# Mutations in a nanobody designed against KhpA

The target is the RNA-binding protein KhpA from Actinomycetota.

Target sequence: MTDAADKVEGLVEFVARSLVDEPDSVTVTSFEEDDGTLVIEVSASGSEVGKLIGRGGRTINAIRSVVRAAAVKREQRILVDVVDPE

Starting nanobody, numbered sequentially like the target: QVQLQESGGGLVQTGGSLRLSCKASGRSISGASMAWSRQAPGKQREFVASISHNGGRTYYSGSVKGRFTVSRDNAKETVYLQMNDLKPEDSAVYYCAAAEEYSSRKYLELYDYWGRGTQVTVSS

The predicted pose of the binder on its target:
């Protein structure tokens, strides 16, 4: 995992924490798949996950766009997934 | 634009098996995460299973885990749902969906394209 991956993870965490009423419920982790894809997983309490997704996915898609822009130099595919906290 | 077409539905007795297929046309789905959902009359559409773009990660709802298996064949532009040990409560219209740019799991709102559905009916 590179410094750039940690930077993107931190960006996602900052934004996700800013979108919910309980920032401490937000967890962001990342891992790399065998094909080199970086997967960033974001969770929040079940009552707040809708704030991360937004109507029609508009909010999570905006996060995705920011991640792509912040990582424009990478040759790596980056995916942002919303997952259950457990 | 992606067009998704499910097939393989039908009538089966409790305990039986069916294999659903979802064939994509118009554009390749090899880079997309795929999901299966279902909707019974009078109920909300619910998540069944999902599979990552390369097949390396799969997720299942608790009601189907251990009985259903999602898989994909990117060369054939097809996603499958093997349904074993079927129960009457599995009766529903089953829909295939694709998420173009990001891996998605049970959050059906994140899937961009949807098929027309195929009916599965499990008799007691």
């Amino acid at each position: 995992m590179t410094d750039a991956a940690d930077k993107v993870e931190g960006l996602v965490e900052f934004v996700a924490r800013s979108l919910v009423d309980e920032p401490d419920s937000v967890t962001v982790t990342s891992f790399e798949e065998d094909d080199g894809t970086l997967v960033i997983e974001v969770s929040a309490s079940g009552s707040e996950v809708g704030k991360l997704i937004g109507r029609g996915g508009r909010t999570i898609n905006a996060i995705r766009s920011v991640v792509r822009a912040a990582a424009v130099k990478r040759e790596q595919r980056i995916l942002v997934d919303v997952v259950d906290p457990e | 634009q992606v067009q998704l077409q499910e097939s393989g539905g039908g009538l089966v007795q409790t305990g039986g098996s069916l294999r659903l297929s979802c064939k994509a046309s118009g554009r390749s789905i090899s880079g997309a995460s795929m999901a299966w959902s279902r909707q019974a009359p009078g109920k909300q559409r619910e998540f069944v299973a999902s599979i990552s773009h390369n097949g390396g990660r799969t997720y299942y709802s608790g009601s189907v885990k251990g009985r259903f298996t999602v898989s994909r064949d990117n060369a054939k532009e097809t996603v499958y749902l093997q349904m074993n040990d079927l129960k009457p409560e599995d009766s529903a219209v089953y829909y295939c969906a694709a998420a173009e740019e990001y891996s998605s799991r049970k959050y059906l709102e994140l899937y961009d394209y949807w098929g027309r559905g195929t009916q599965v009916t499990v008799s007691s």

All structures and outcomes here are computed predictions, not measurements.

## R57T + S103Y

With R57T + S103Y, the nanobody's predicted hold on the target loosens. R57 in CDR2 normally rests on target F31 and pairs with E41, while S103 in CDR3 hydrogen-bonds to target D81. Lost charge or added bulk could be responsible, but the variant has no reliable pose. The starting design stays.

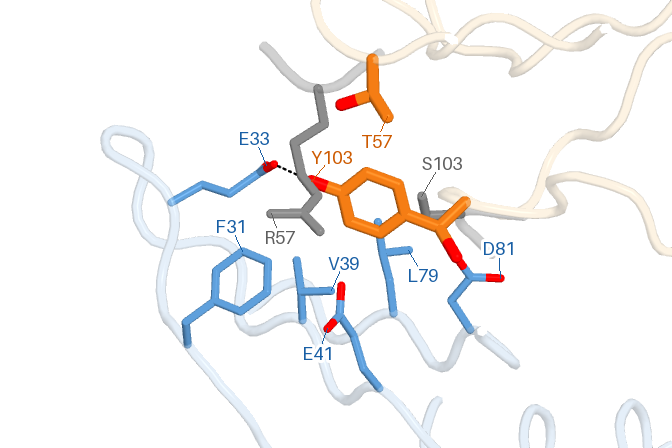
S103Y and R57T near target F31, E41, L79 and D81, with old side chains gray, new ones orange and target residues blue. In every panel, a dashed line is a polar contact in that particular model; the text counts only contacts that most of the models share.

## Y102M + E109Y

If Y102M + E109Y is introduced, binding is predicted to be far poorer. In the starting CDR3, Y102 lies against target R64 and L79, and E109 against target I53. The variant cannot be placed confidently, leaving the cause unclear, and is discarded.

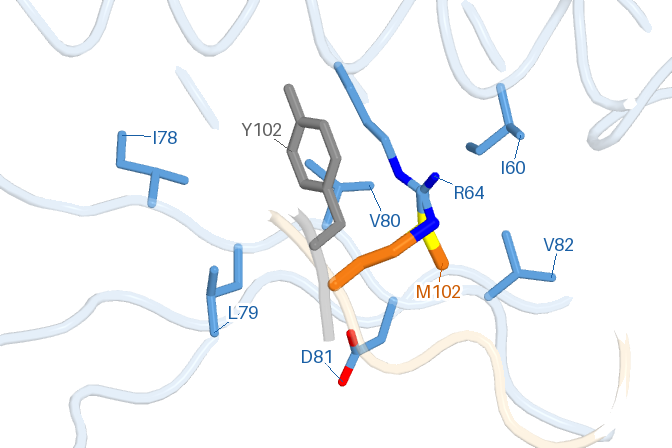
Y102M near target R64, L79 and D81.

## H53Y + S103G + S104G

Following H53Y + S103G + S104G, the modelled complex is more stable. In CDR2, Y53 retains the histidine's hydrogen bond to target D35 and now leans on E33, D35 and L79. Both CDR3 glycines bond to target D81 through their backbones, so the serine side chains appear dispensable. Binder E100 gains a backbone bond to target R77, while binder N54 loses its bond to D35. All three mutations are carried forward, their individual contributions unresolved.

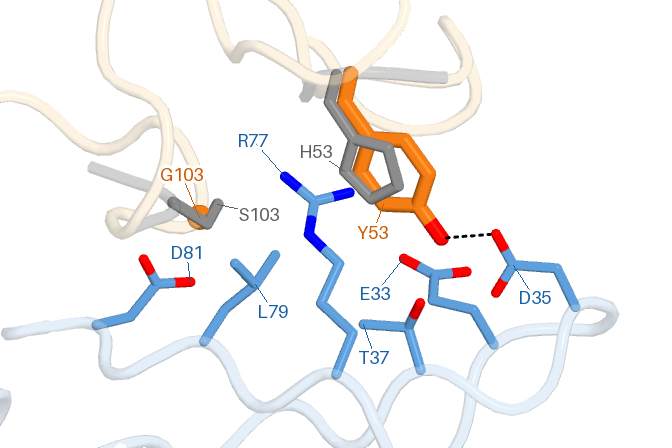
H53Y and S103G near target D35, L79 and D81.

## G31D + G56A + Y102P

The G31D + G56A + Y102P variant is predicted to bind worse than the best design so far. D31 in CDR1 adds a salt bridge to target R77, and A56 in CDR2 makes no lasting contact. P102 trades the tyrosine's packing against target R64 and D81 for contact with L79 and a backbone bond to R64. Binder E100 and G104 lose their backbone bonds to target R77 and D81, which may outweigh the gains. The set is dropped.

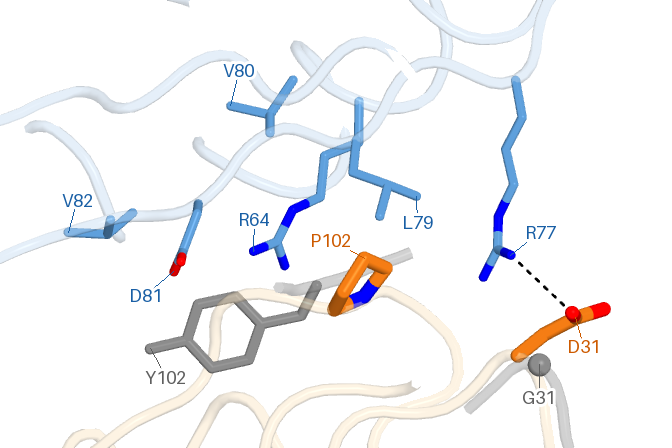
Y102P and G31D near target R64, R77 and L79.

## G56A + E100S + K106T

With G56A + E100S + K106T, the computed hold on the target loosens. A56 only grazes target E33. In CDR3, S100 lacks the glutamate's backbone bond to target R77, and T106 replaces a salt bridge to target D84 with a hydrogen bond. These losses may matter in this version of the loop, and the variant is not kept.

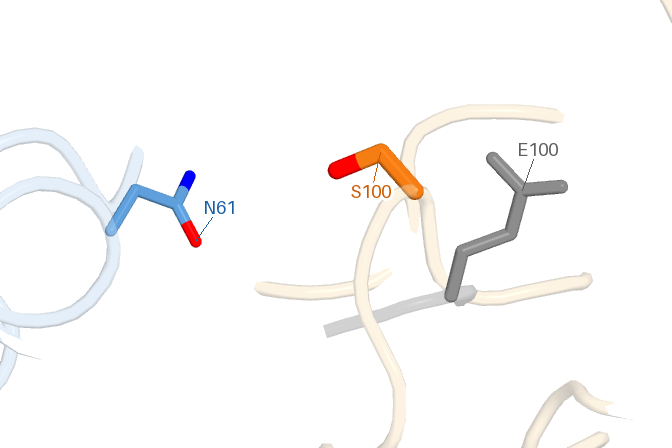
E100S near target N61, with the old binder laid onto the new pose.

## Y102P + R105G + K106T

If Y102P + R105G + K106T is introduced, binding is expected to be better. Salt bridges from binder R105 to target E41 and from K106 to target D84 disappear, and P102 and G105 touch the target only lightly. However, T106 forms a backbone-to-backbone hydrogen bond with target V82, rests on V83 and bonds to the backbone of D84. Binder Y59 also gains a bond to target E41.

Removing the arginine may let CDR3 settle along the target's strand. P102 and T106 each appeared in a weaker variant earlier, so context probably matters. This becomes the best design so far.

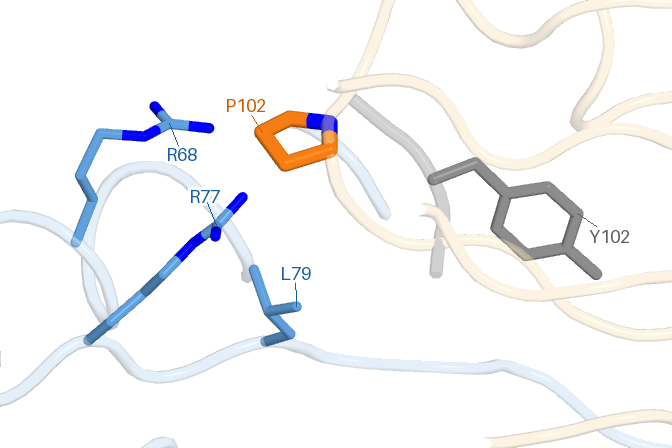
Y102P near target R68, R77 and L79, with the old binder laid onto the new pose.

## Y59L + Y107E + L110V

Following Y59L + Y107E + L110V, the predicted complex is much less stable. L59 in CDR2 cannot make the tyrosine's hydrogen bonds to target E41 and D81. In CDR3, E107 places a negative charge against hydrophobic target V49, I53 and V82 and near acidic D84, probably a poor substitute for an aromatic ring. V110 keeps contact with target V82 and adds I53. None is retained.

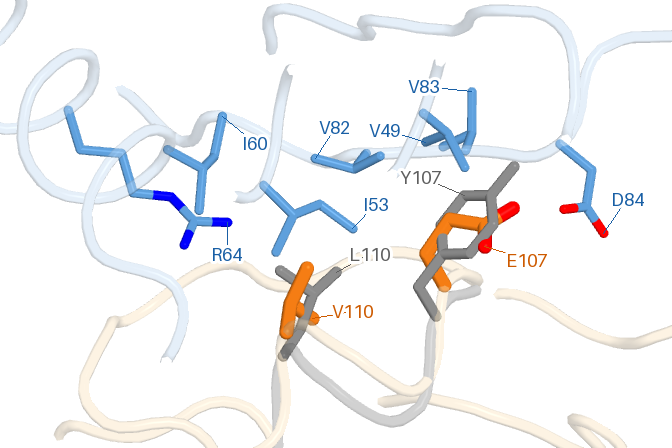
Y107E and L110V near target V49, I53, V82 and D84.

## G56A

The G56A variant is predicted to bind about as well as the best design so far. Glycine and alanine both just brush target E33, although binder N54 gains a hydrogen bond to it. The methyl group seems to matter little, and glycine stays.

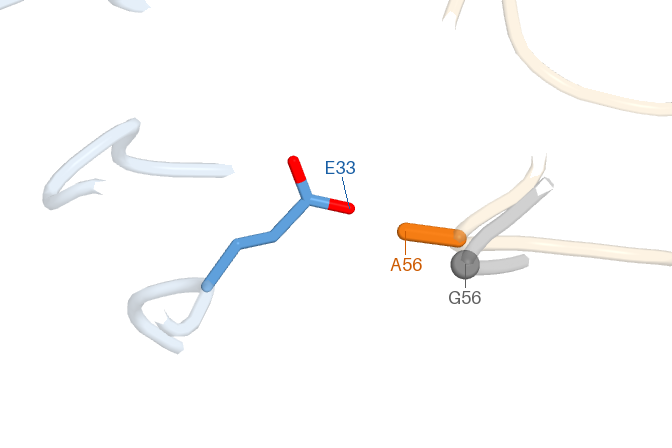
G56A beside target E33.

## Y59D + G105R + Y107N

With Y59D + G105R + Y107N, the modelled hold loosens greatly. R105 restores the salt bridge to target E41, but the short, acidic D59 makes no lasting contact where tyrosine bonded to target E41 and D81. Of the broad patch that Y107 covers, N107 touches only target I53. One salt bridge apparently cannot offset these losses, and the set is rejected.

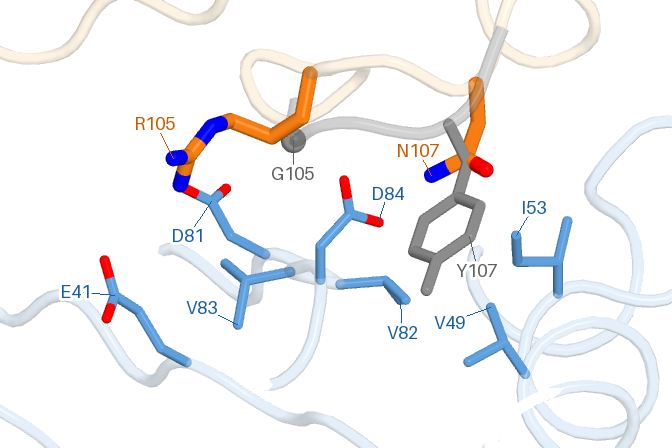
Y107N and G105R near target E41, V49, I53 and V82.

## R57K + G103N + G105M

If R57K + G103N + G105M is introduced, binding is likely to be far poorer. R57 in the best design so far lies on target F31 and V39 and pairs with E33 and D81, while both glycines skim the target's strand. New side chains might crowd that strand, but no dependable pose emerges to show it. The variant is set aside.

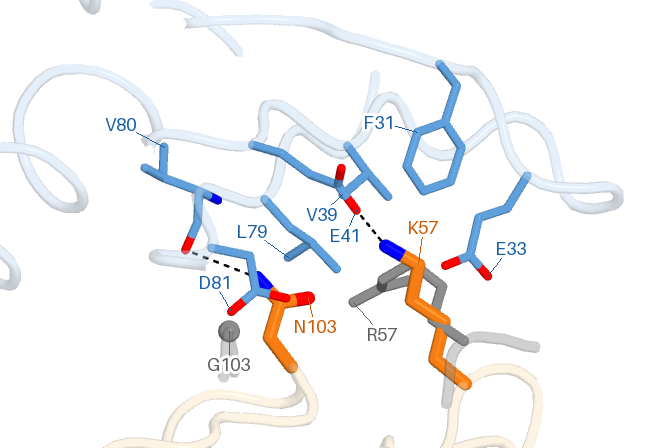
R57K and G103N near target F31, E33, V39 and D81.

## T106K + Y107P

Following T106K + Y107P, the computed complex is far less stable. The mutations replace the threonine bonded to target V82 and D84 and the ring covering target V49 and I53. Proline also restricts the backbone and could distort this stretch, although the pose is too uncertain to tell. Both are discarded.

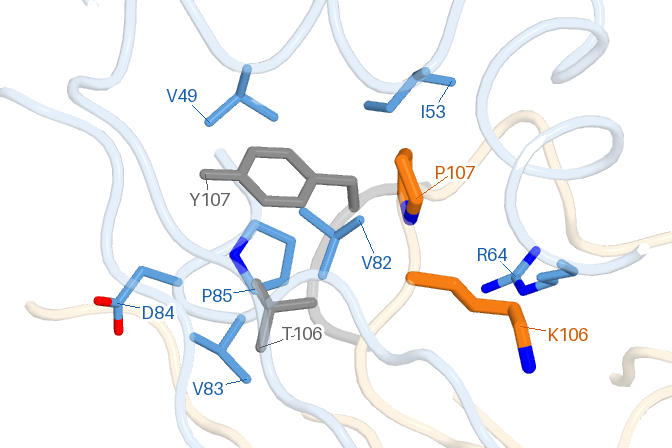
Y107P and T106K near target V49, I53, V82 and D84.

## Y53F + Y59F + G104Y

The Y53F + Y59F + G104Y variant is predicted to bind far worse. Both phenylalanines keep their packing but lack hydroxyls, so F53 loses hydrogen bonds to target D35 and R77, and F59 those to target E41 and D81. Y104 keeps the glycine's backbone bond to target D81 but loses those to R64 and V82. Any of these losses could contribute, and nothing is carried forward.

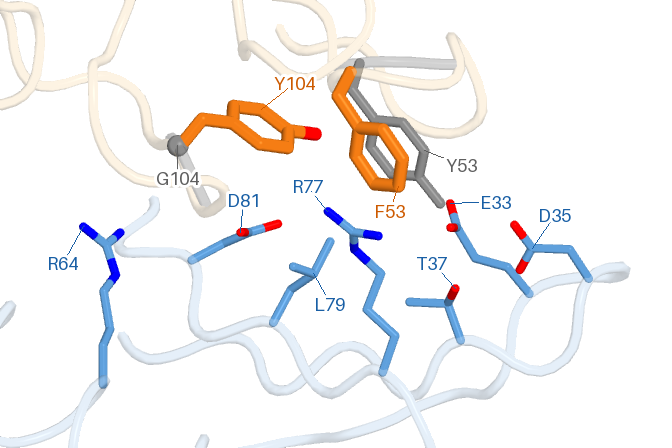
G104Y and Y53F near target D35, R64, R77 and D81.

## G31D + E100S

With G31D + E100S, the predicted hold tightens. Neither original residue contacts the target steadily in the best design so far, so the backbone bond that E100 once made is no longer at stake. D31 forms a salt bridge with target R77, S100 remains free, and binder E101 gains a salt bridge to target R64. The added charge pairing plausibly explains the gain, and both mutations are kept.

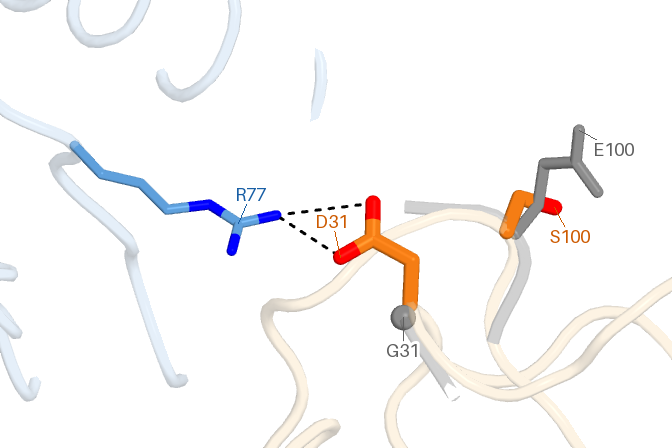
G31D and E100S, with target R77.

## S33A

If S33A is made, binding is expected to be better. This CDR1 position has no steady target contact before or after, so the effect is probably indirect. In CDR2, Y53 switches a hydrogen bond from target R77 to T37, N54 bonds to target D35, and R57 loses salt bridges to target E33 and D81. These shifts do not clearly explain the gain. A33 is retained.

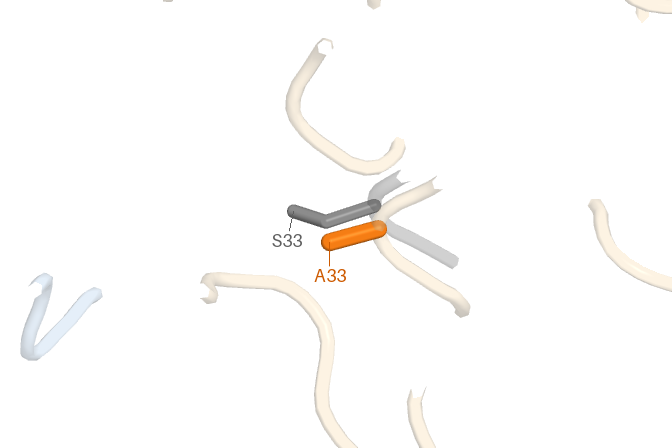
S33A, with no target residue close enough to be drawn.

## G103Q

Following G103Q, the modelled complex is much less stable. Where glycine made only light contact, glutamine lies against target R64 and L79 and bonds to the backbone of V80. The added contacts do not account for the decline, which may reflect a need for a small or flexible residue here. Glycine stays.

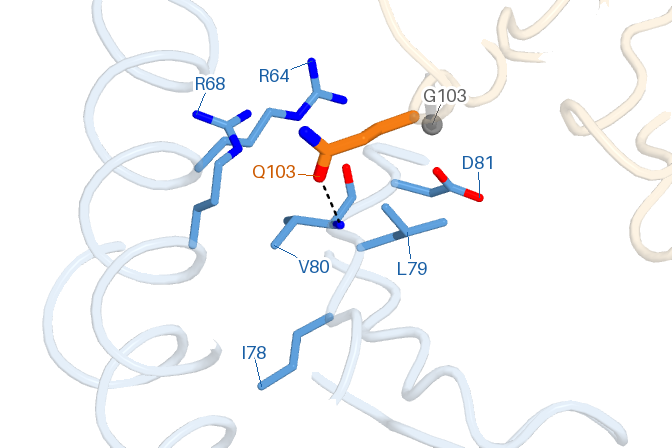
G103Q near target R64, L79 and V80.

## G104S + G105R

The G104S + G105R variant is predicted to bind far worse. R105 again pairs with target E41, but S104 lacks the glycine's backbone-to-backbone bond with target V82, as Y104 did. Close backbone pairing seems more valuable than this salt bridge, and the mutations are dropped.

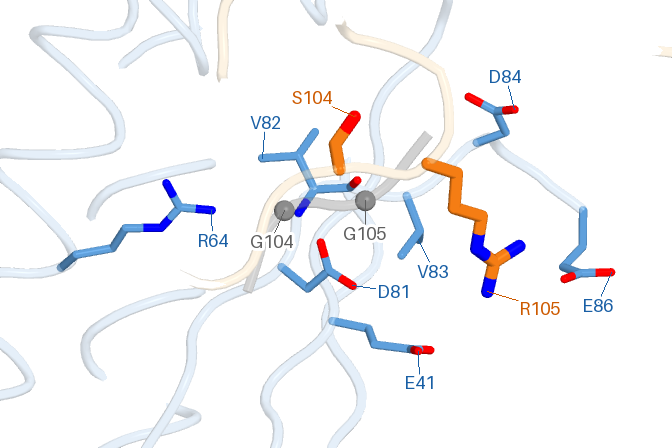
G105R and G104S near target E41, D81 and V82.

## The final design and the target's preferences

The best design overall carries G31D + S33A + H53Y + E100S + Y102P + S103G + S104G + R105G + K106T and is predicted to bind far better than the start, with a confidently modelled interface.

Final sequence: QVQLQESGGGLVQTGGSLRLSCKASGRSISDAAMAWSRQAPGKQREFVASISYNGGRTYYSGSVKGRFTVSRDNAKETVYLQMNDLKPEDSAVYYCAAASEPGGGTYLELYDYWGRGTQVTVSS

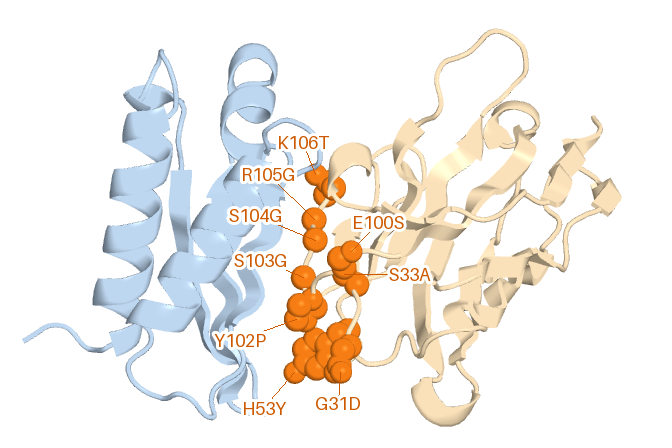
The final complex, with the target pale blue, the binder pale orange and side chains that differ from the start as orange spheres.

The predictions favor a CDR3 lying close along the target's strand, with glycines at binder positions 103 to 105 and backbone bonds from G104 and T106 to target V82. Beside it, binder Y107 and L110 supply hydrophobic cover around target I53 and V82, and P102 rests on target R77 and L79.

In CDR2, they favor tyrosines that both pack and hydrogen-bond, Y53 near target T37 and R77 and Y59 at target E41 and D81, along with R57 across target F31 and E41. Acidic binder residues D31 and E101 suit target R77 and R68, and alanine is preferred over serine at binder position 33.

The predictions argue against enlarging the CDR3 glycines, even to gain a salt bridge. They also disfavor replacing Y59 or Y107, particularly with acids near the target's own, though those mutations were tested only in combination.